Substitutions in an antibody Fv directed at a heavy-metal-associated domain

A site made of short side chains and glycine-rich loops, interspersed with a few charged and polar groups, poses a problem of fit: a binder must lie close to the backbone while satisfying the polar groups it covers. The target here is a heavy-metal-associated domain-containing protein from Derxia, possibly one domain of a longer chain, and the binder is an antibody Fv. All structures are computed, and computation, not measurement, also decides whether a substitution strengthens, weakens or maintains binding.

Target sequence: MEHRITVGGMTCQGCARSVTNALHGVDPAAEVVVHLDTGTVEISSDLPRATLAAAIDDAGYEVEAG

Starting Fv: VH: EVKLEESGGGLVQPGGSMKLSCVASGFTGRAFQMNWVRQSPEKGLEWVAEIFVSKDYDVTYYAESVKGRFTISSDKSKRSVYLQMNNLRAEDTGIYFCSLHFGVFPYWGQGTLVTVSS VL: QAVVTQESALTTSPGETVTLTCRSSTGAVTADDVENWVQEKPDHLFTGLIGGTNNRLPGVPARFSGSLIGDKAALTITGAQTDDEAIYFCALFLDDALVFGGGTKLTVL

Computed backbone of the complex, before any changes:
């Protein structure tokens, strides 16, 4: 299942590494692609969007609706 | 308010070992990025190691200058991060800071002094 | 190994605008590269100022701002105060590592 999440404050390569690590913390098998120019992350995962968003939020990043 | 407290520094001879601790509080997230950064007159600020800590998943990264000698680890129940330093050299002398990134915001502790000298 | 270069020292006066810069040996600095700006005061008191290019930490005065200028990251203090006398470091994320500049000592006279 493909998810696209907009992440507030994700503007740097270190930020991308942290968000990727947060997502792999809940789904180690997920494919994660970070787009720093738009502040979005694409995730290939069978987990619900809410679970993925919570992982990002737990790392201190704000998840935007839609 | 985010607070970080380093401890464990002191005087050690070359070739010796030392373990530093950093305790973090004042934030609500269960995942965070912690870095050890050291400061010396010769090299200024130098990144040493990073750990990303989450419930069941930790990832570590090391500066080339410390790979194989230093190990960063966590104790999630104590919200603590450790730096095990082995085979210490004179150039490892400095003030060691833990630096927390919760989201994009960098927070710093007050540092602990490590002196490697005969 | 990547090197991050900052002005070693700058002098300004109260009320003036001063800009500190941060250059990478690997090429032009992009927004992706900028990790943070941090202030050091005596005795080794480090305070985070800005995360990423321009995300000001809570409690940091609005006179501090970050940007990209040409090929460099920049920290601008608009209306410098005597209390801003400190050493300022930038950190860039280069080649999967965090790399600090040598720091700029800002004097406010």
């Amino acid at each position: 299942m493909e998810h696209r999440i907009t992440v507030g404050g994700m503007t740097c390569q270190g930020c991308a590494r942290s968000v990727t690590n947060a997502l792999h913390g809940v789904d180690p098998a997920a494919e994660v692609v970070v787009h720093l120019d738009t502040g979005t992350v694409e995730i290939s995962s069978d987990l619900p969007r809410a679970t993925l968003a919570a992982a990002i939020d737990d790392a201190g990043y704000e998840v935007e609706a839609g | 308010e985010v607070k970080l407290e380093e401890s464990g520094g002191g005087l050690v001879q070359p070739g010796g070992s030392m373990k530093l601790s950093c305790v973090a509080s004042g934030f609500t997230g269960r995942a965070f990025q912690m870095n050890w950064v050291r400061q010396s007159p010769e090299k200024g600020l130098e990144w040493v190691a990073e750990i990303f800590v989450s419930k069941d998943y930790d990832v570590t990264y090391y500066a080339e200058s410390v790979k194989g000698r230093f190990t960063i680890s966590s104790d999630k129940s104590k919200r603590s991060v450790y730096l095990q330093m082995n085979n210490l050299r004179a150039e490892d002398t400095g003030i060691y800071f833990c630096s927390l990134h919760f989201g994009v915001f960098p927070y710093w502790g007050q540092g602990t002094l490590v002196t490697v000298s005969s | 190994q990547a090197v991050v270069t900052q002005e070693s020292a700058l002098t300004t006066s109260p009320g003036e605008t001063v800009t500190l810069t941060c250059r990478s040996s690997t090429g032009a600095v992009t927004a992706d590269d900028v990790e943070n700006w941090v202030q050091e005061k005596p005795d080794h008191l480090f305070t985070g100022l800005i995360g990423g290019t321009n995300n000001r930490l809570p409690g940091v005065p609005a006179r501090f701002s970050g940007s990209l200028i040409g090929d460099k990251a920049a920290l601008t203090i608009t209306g410098a105060q005597t209390d801003d006398e400190a050493i300022y470091f930038c950190a860039l994320f280069l080649d999967d590592a965090l790399v600090f500049g040598g720091g700029t000592k800002l004097t406010v006279l």

Numbering is sequential along each chain, and binder residues are labelled heavy or light. In the starting model, the heavy chain meets the target helix running through R17, S18 and N21, along with the stretch from D58 to Y61. The light chain lies around target C12, Q13 and G14 and also reaches R17. Each design is built on and compared with the reference, the best design so far, which is initially the starting Fv.

Carrying D to Y at heavy position 56 and D to G at light position 96, the binder is predicted to bind much like the reference. Heavy D56 in CDR-H2 has no stable contact, and tyrosine only grazes target G25. Light position 96 in CDR-L3 hydrogen-bonds to target R17 through its backbone, which glycine can do too. Light E35 loses its hydrogen bond to target G14, without evident net cost. The reference is unchanged.

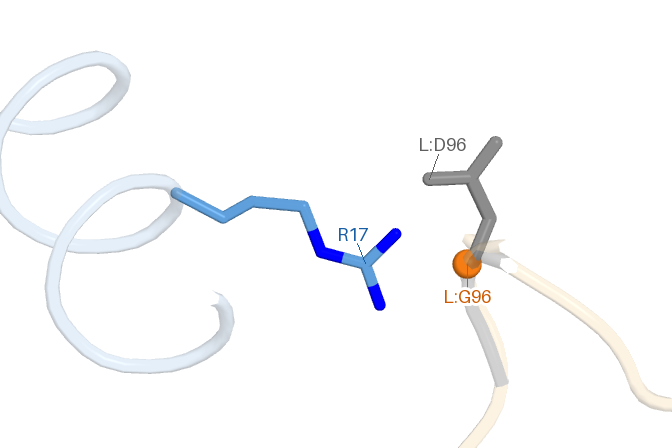
D to G at light position 96 beside target R17, with the old side chain gray, the new one orange and target residues blue. Throughout, dashed lines are the polar contacts of just the one model drawn; the text counts only contacts that most of the models share.

The predicted affinity conferred by F to L at heavy position 102 and T to S at light position 53 about equals that of the reference. Heavy F102 in CDR-H3 rests against target A59 and G60, which leucine only skims, and heavy R30 loses its backbone hydrogen bond to target D58. The serine in CDR-L2 gives up a marginal contact with target T11. These losses appear tolerable, but neither substitution is kept.

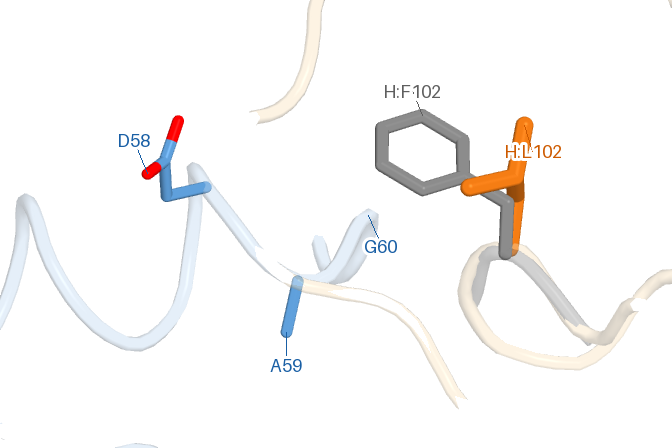
F to L at heavy position 102, with target D58, A59 and G60.

Against the target, the variant with V to L at heavy position 104 and E to D at light position 35 is predicted to perform better than the reference. Heavy V104 in CDR-H3 scarcely reaches target G9, C15 and Y61, whereas the longer leucine settles against G9 and Y61. In CDR-L1, the shorter aspartate largely withdraws from target C12 and loses the hydrogen bond to the G14 backbone. Added nonpolar contact is a plausible cause, although neither substitution is tested alone. This design becomes the reference.

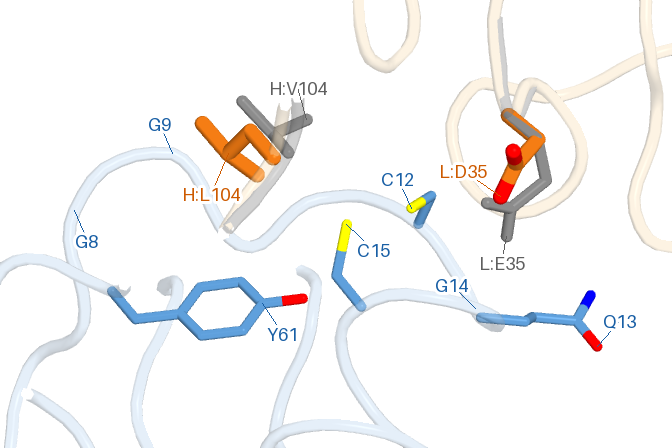
V to L at heavy position 104 and E to D at light position 35, with target G9, C12, G14, Y61 and nearby residues.

Taken together, F to L at heavy position 102 and D to W at light position 96 appear to disfavor predicted binding strongly. Leucine again loosens the contact with target A59 and G60. Heavy R30 loses its backbone bond to target D58, and heavy L104 leaves target Y61. Because the same leucine is tolerated earlier, suspicion falls on the bulky tryptophan, but it keeps the backbone bond to target R17 and its own contacts do not explain the decline. The reference stands.

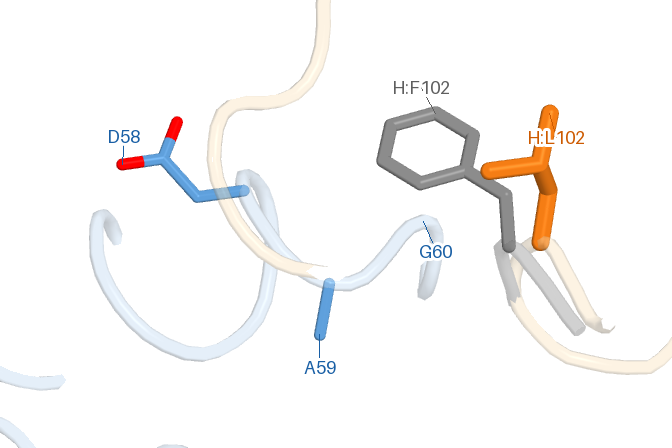
F to L at heavy position 102, shown against target D58, A59 and G60.

With Y to I at heavy position 57 and D to G at light position 32, the Fv is expected to bind the target better. In CDR-H2, tyrosine lies across target N21, H24 and G25, while isoleucine instead meets P28, a suitably nonpolar partner. In CDR-L1, glycine gives up side-chain contacts with target Q13 and L36 but retains the backbone hydrogen bond to Q13. Removing a carboxylate from beside a leucine may help, though the two effects cannot be separated. Both substitutions enter the reference.

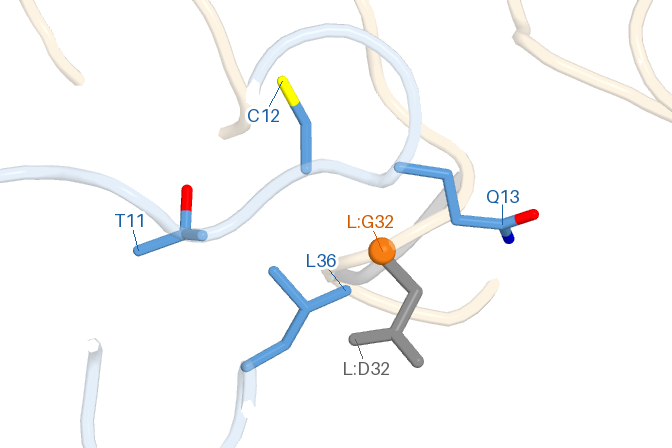
D to G at light position 32, with target T11, C12, Q13 and L36.

The predicted interaction suffers in the variant with F to T at heavy position 102 and L to N at heavy position 104. Threonine hardly reaches target A59 and G60. Asparagine trades leucine's contact with target G9 and Y61 for a hydrogen bond to the G9 backbone. That bond seemingly does not repay the loss of nonpolar surface at the two positions, and the design is set aside.

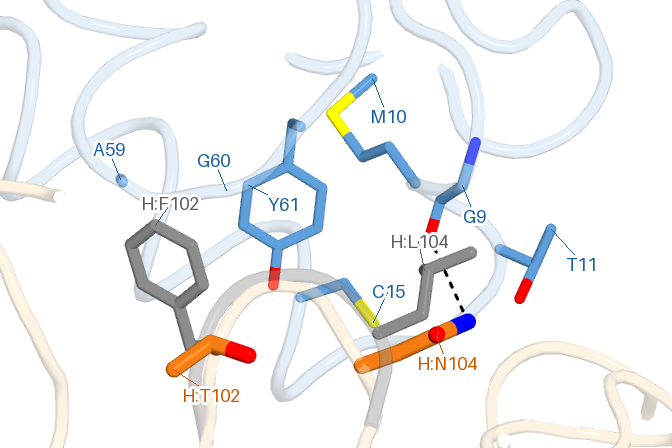
F to T at heavy position 102 and L to N at heavy position 104, with target G9, A59, G60, Y61 and nearby residues.

Carrying F to H at heavy position 102 and F to L at heavy position 105, the binder probably matches the reference in predicted strength. Histidine keeps a ring against target A59 and G60 and adds hydrogen bonds to the D58 and G60 backbone. Possibly offsetting this, heavy R30 loses its backbone bond to target D58, and heavy G103 and L104 lose their hold on target Y61. Neither residue at heavy position 105 makes a lasting contact. The reference remains.

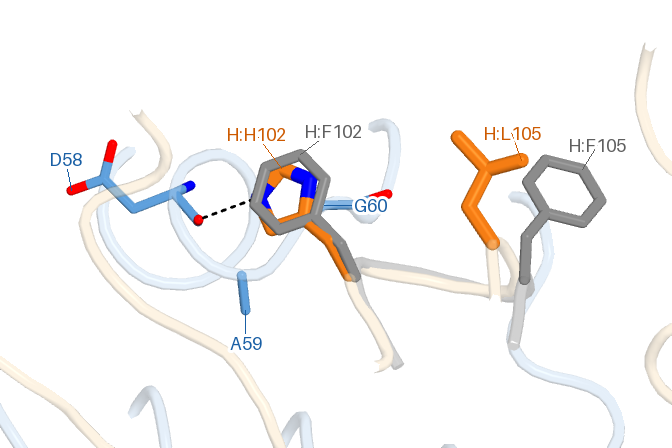
F to H at heavy position 102 and F to L at heavy position 105, with target D58, A59 and G60.

The computed affinity conferred by G to Y at heavy position 29 and F to D at light position 93 trails that of the reference by a wide margin. Tyrosine in CDR-H1 covers target D58 and G60, where glycine only brushes D58, but heavy R30 loses both its salt bridge and its backbone bond to D58. Light F93 in CDR-L3 spans target Q13, G14 and R17. Aspartate still touches Q13 and, along with light D96, forms a salt bridge to R17. The new charge pairs apparently cannot offset the lost ring contacts, the disturbance at D58, or both. Neither substitution is kept.

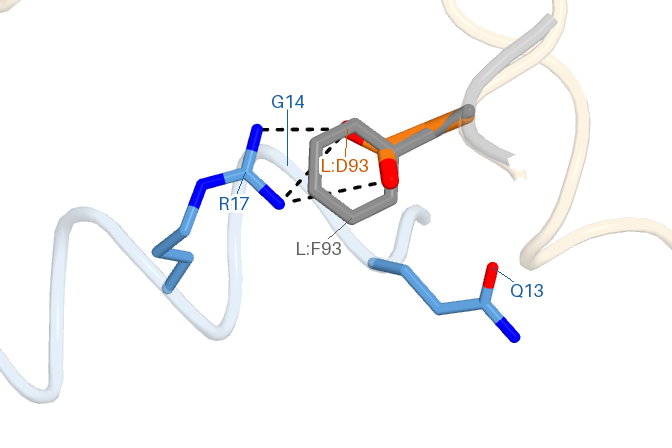
F to D at light position 93, with target Q13, G14 and R17.

Against the target, the variant with F to Y at heavy position 52 and N to D at light position 55 performs far worse than the reference in the modelling. Heavy F52 in CDR-H2 nestles among target S18, N21, A22 and A59, but tyrosine retains only N21 and A22, perhaps because its hydroxyl is hard to accommodate. Light position 55 shifts from grazing target G9 to grazing T11. Heavy L104 also loses target G9 and Y61, so the disturbance is not merely local. The reference is retained.

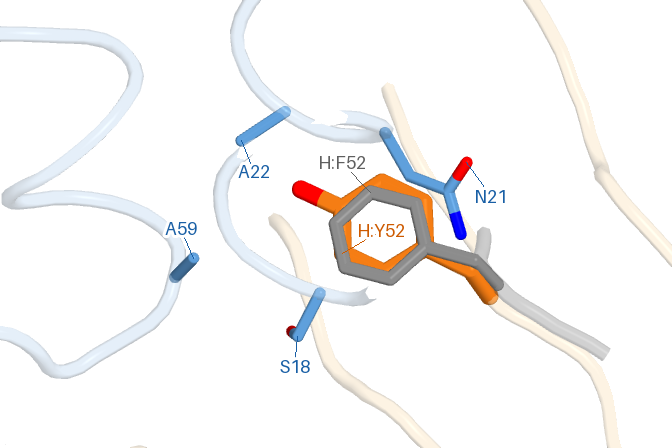
F to Y at heavy position 52, with target S18, N21, A22 and A59.

In combination, F to L at heavy position 52 and L to E at heavy position 104 appear to weaken modelled binding greatly. Leucine shifts toward target R17 and N21, gaining a backbone hydrogen bond to N21 but leaving S18, A22 and A59. Heavy V59 and heavy Y61 both lose their contact with target N21. Glutamate keeps target G9 but not target Y61, and brings a charge with no salt-bridge partner. Either substitution could be responsible, and both are dropped.

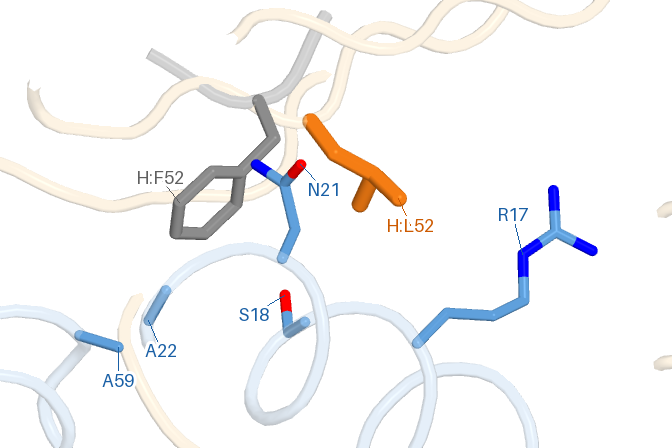
F to L at heavy position 52, with target R17, S18, N21, A22 and A59.

With L to M at heavy position 104 and D to N at light position 33, the Fv is expected to bind about as well as the reference. Methionine maintains nonpolar contact with target G9, though not with target Y61. Asparagine in CDR-L1 replaces a hydrogen bond to target Q13 with a faint touch. Neither lost contact seems essential, and the reference stays the same.

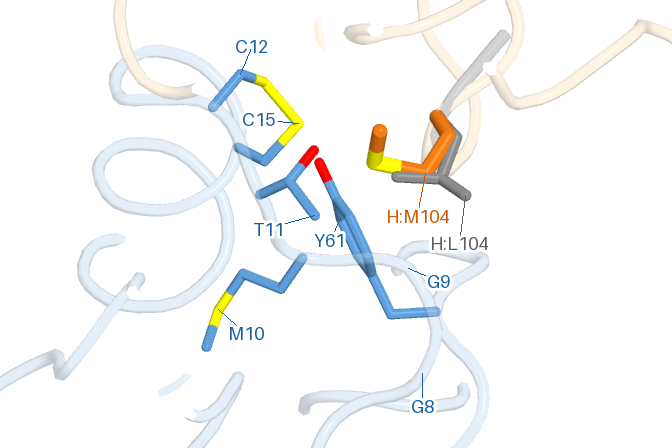
L to M at heavy position 104, with target G9, Y61 and nearby residues.

The computed interaction is essentially unaffected by F to L at heavy position 102 and G to S at light position 32. Leucine once more only skims target A59 and G60, while hydrogen bonding from heavy R30 and A31 to target D58 is partly lost and rearranged. Serine keeps the backbone bond to target Q13 and adds one to T11, and heavy L104 gains contact with target C15. Gains and losses may roughly cancel, and neither substitution is adopted.

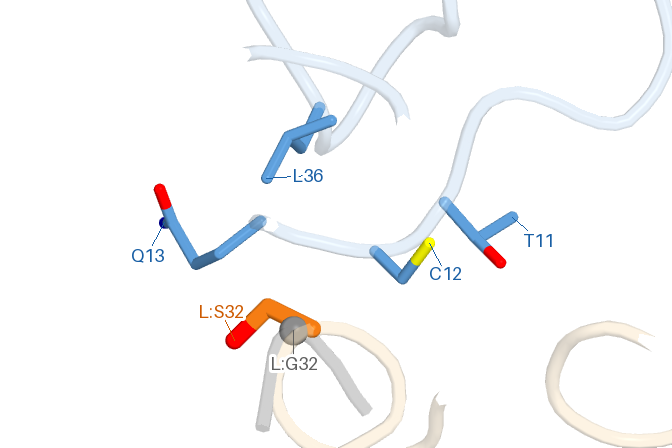
G to S at light position 32, with target T11, C12, Q13 and L36.

Carrying F to T at heavy position 52 and G to S at light position 32, the binder is predicted to be much weaker than the reference. Threonine touches and hydrogen-bonds to target N21 but no longer reaches S18, A22 or A59. Serine preserves the backbone bond to target Q13 and is tolerated in the preceding design, so loss of the phenyl ring is the likelier cause. The reference holds.

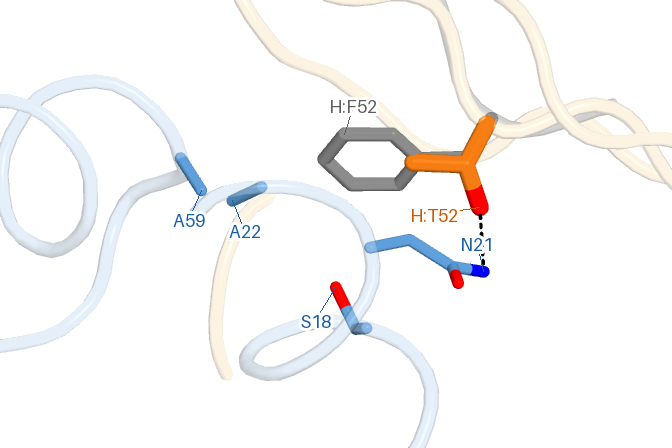
F to T at heavy position 52, with target S18, N21, A22 and A59.

The expected affinity conferred by G to Y at heavy position 103 and G to M at light position 32 falls far below that of the reference. Heavy G103 in CDR-H3 hydrogen-bonds through its backbone to target A59 and Y61. Tyrosine spreads over target G9, G60 and Y61 and keeps the Y61 bond, but forfeits the A59 bond, and heavy L104 leaves target Y61. Methionine retains the backbone bond to target Q13 and adds contact with L36. A side chain at heavy position 103 may prevent close backbone approach. The design is not retained.

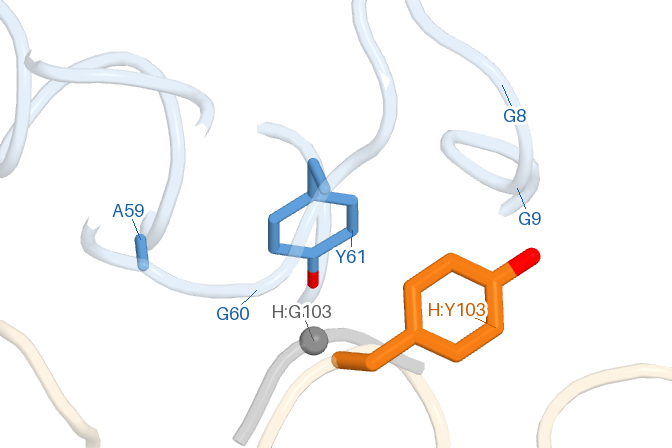
G to Y at heavy position 103, with target G8, G9, A59, G60 and Y61.

Against the target, the variant with F to T at heavy position 52 and G to F at heavy position 103 is computed to perform much worse than the reference. Threonine again engages only target N21. Phenylalanine covers target G9, G60 and Y61 but loses the glycine's backbone bonds, while heavy F102 leaves target A59 and heavy L104 leaves target Y61. The threonine already features in a much weaker design, so the share owed to phenylalanine is uncertain. The reference is unchanged.

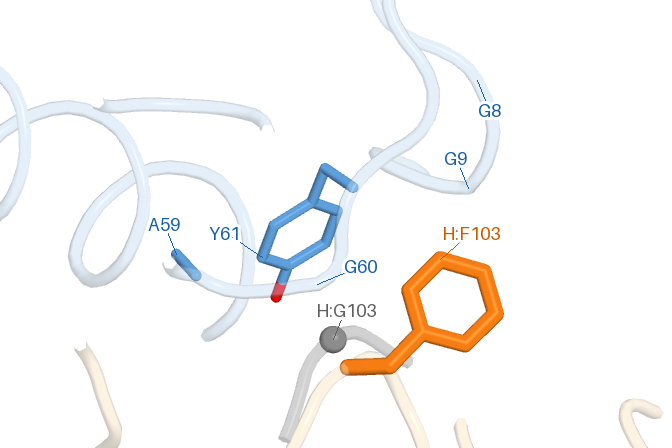
G to F at heavy position 103, with target G8, G9, A59, G60 and Y61.

Taken together, G to K at heavy position 103 and D to E at light position 35 appear to disfavor predicted binding. Lysine lies against target G60 without the backbone bonds to A59 and Y61, and heavy L104 again loses target Y61. The restored glutamate only brushes target C12 and G14. Every replacement of heavy G103 loses the A59 bond, which suggests a common cause, although the glutamate may also contribute here. Neither substitution is kept.

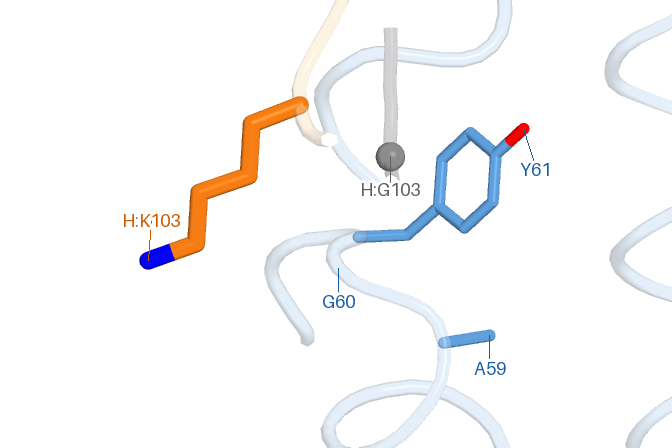
G to K at heavy position 103, with target A59, G60 and Y61.

The best design overall carries Y to I at heavy position 57, V to L at heavy position 104, D to G at light position 32 and E to D at light position 35. It is predicted to bind far better than the starting Fv, and its interface is modelled with confidence.

Final Fv: VH: EVKLEESGGGLVQPGGSMKLSCVASGFTGRAFQMNWVRQSPEKGLEWVAEIFVSKDIDVTYYAESVKGRFTISSDKSKRSVYLQMNNLRAEDTGIYFCSLHFGLFPYWGQGTLVTVSS VL: QAVVTQESALTTSPGETVTLTCRSSTGAVTAGDVDNWVQEKPDHLFTGLIGGTNNRLPGVPARFSGSLIGDKAALTITGAQTDDEAIYFCALFLDDALVFGGGTKLTVL

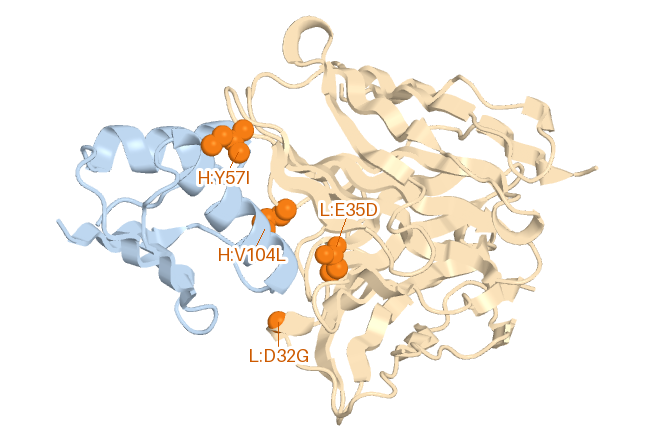
The final complex, with the target pale blue, the binder pale orange and side chains that differ from the start as orange spheres.

Bearing in mind that substitutions come in pairs, the predictions favor phenylalanine at heavy position 52, among target S18, N21, A22 and A59, and glycine at heavy position 103 for backbone bonding to target A59 and Y61. Heavy position 104 suits a long nonpolar side chain, leucine or methionine, against target G9, while heavy position 102 accepts phenylalanine, leucine or histidine. The favored design also places isoleucine at heavy position 57 against target P28, keeps light F93 over target Q13, G14 and R17, and has short residues at light positions 32 and 35. Its salt bridges run from heavy R30 to target D58 and from heavy E50 to target R17, which heavy Y61 also contacts.

The predictions argue against replacing heavy F52, even with tyrosine, against adding a side chain at heavy position 103, and against polar or charged residues at heavy position 104. Tryptophan at light position 96, aspartate at light position 93 and tyrosine at heavy position 29 are also suspect. In these models, a new hydrogen bond or salt bridge is a poor exchange for close nonpolar fit.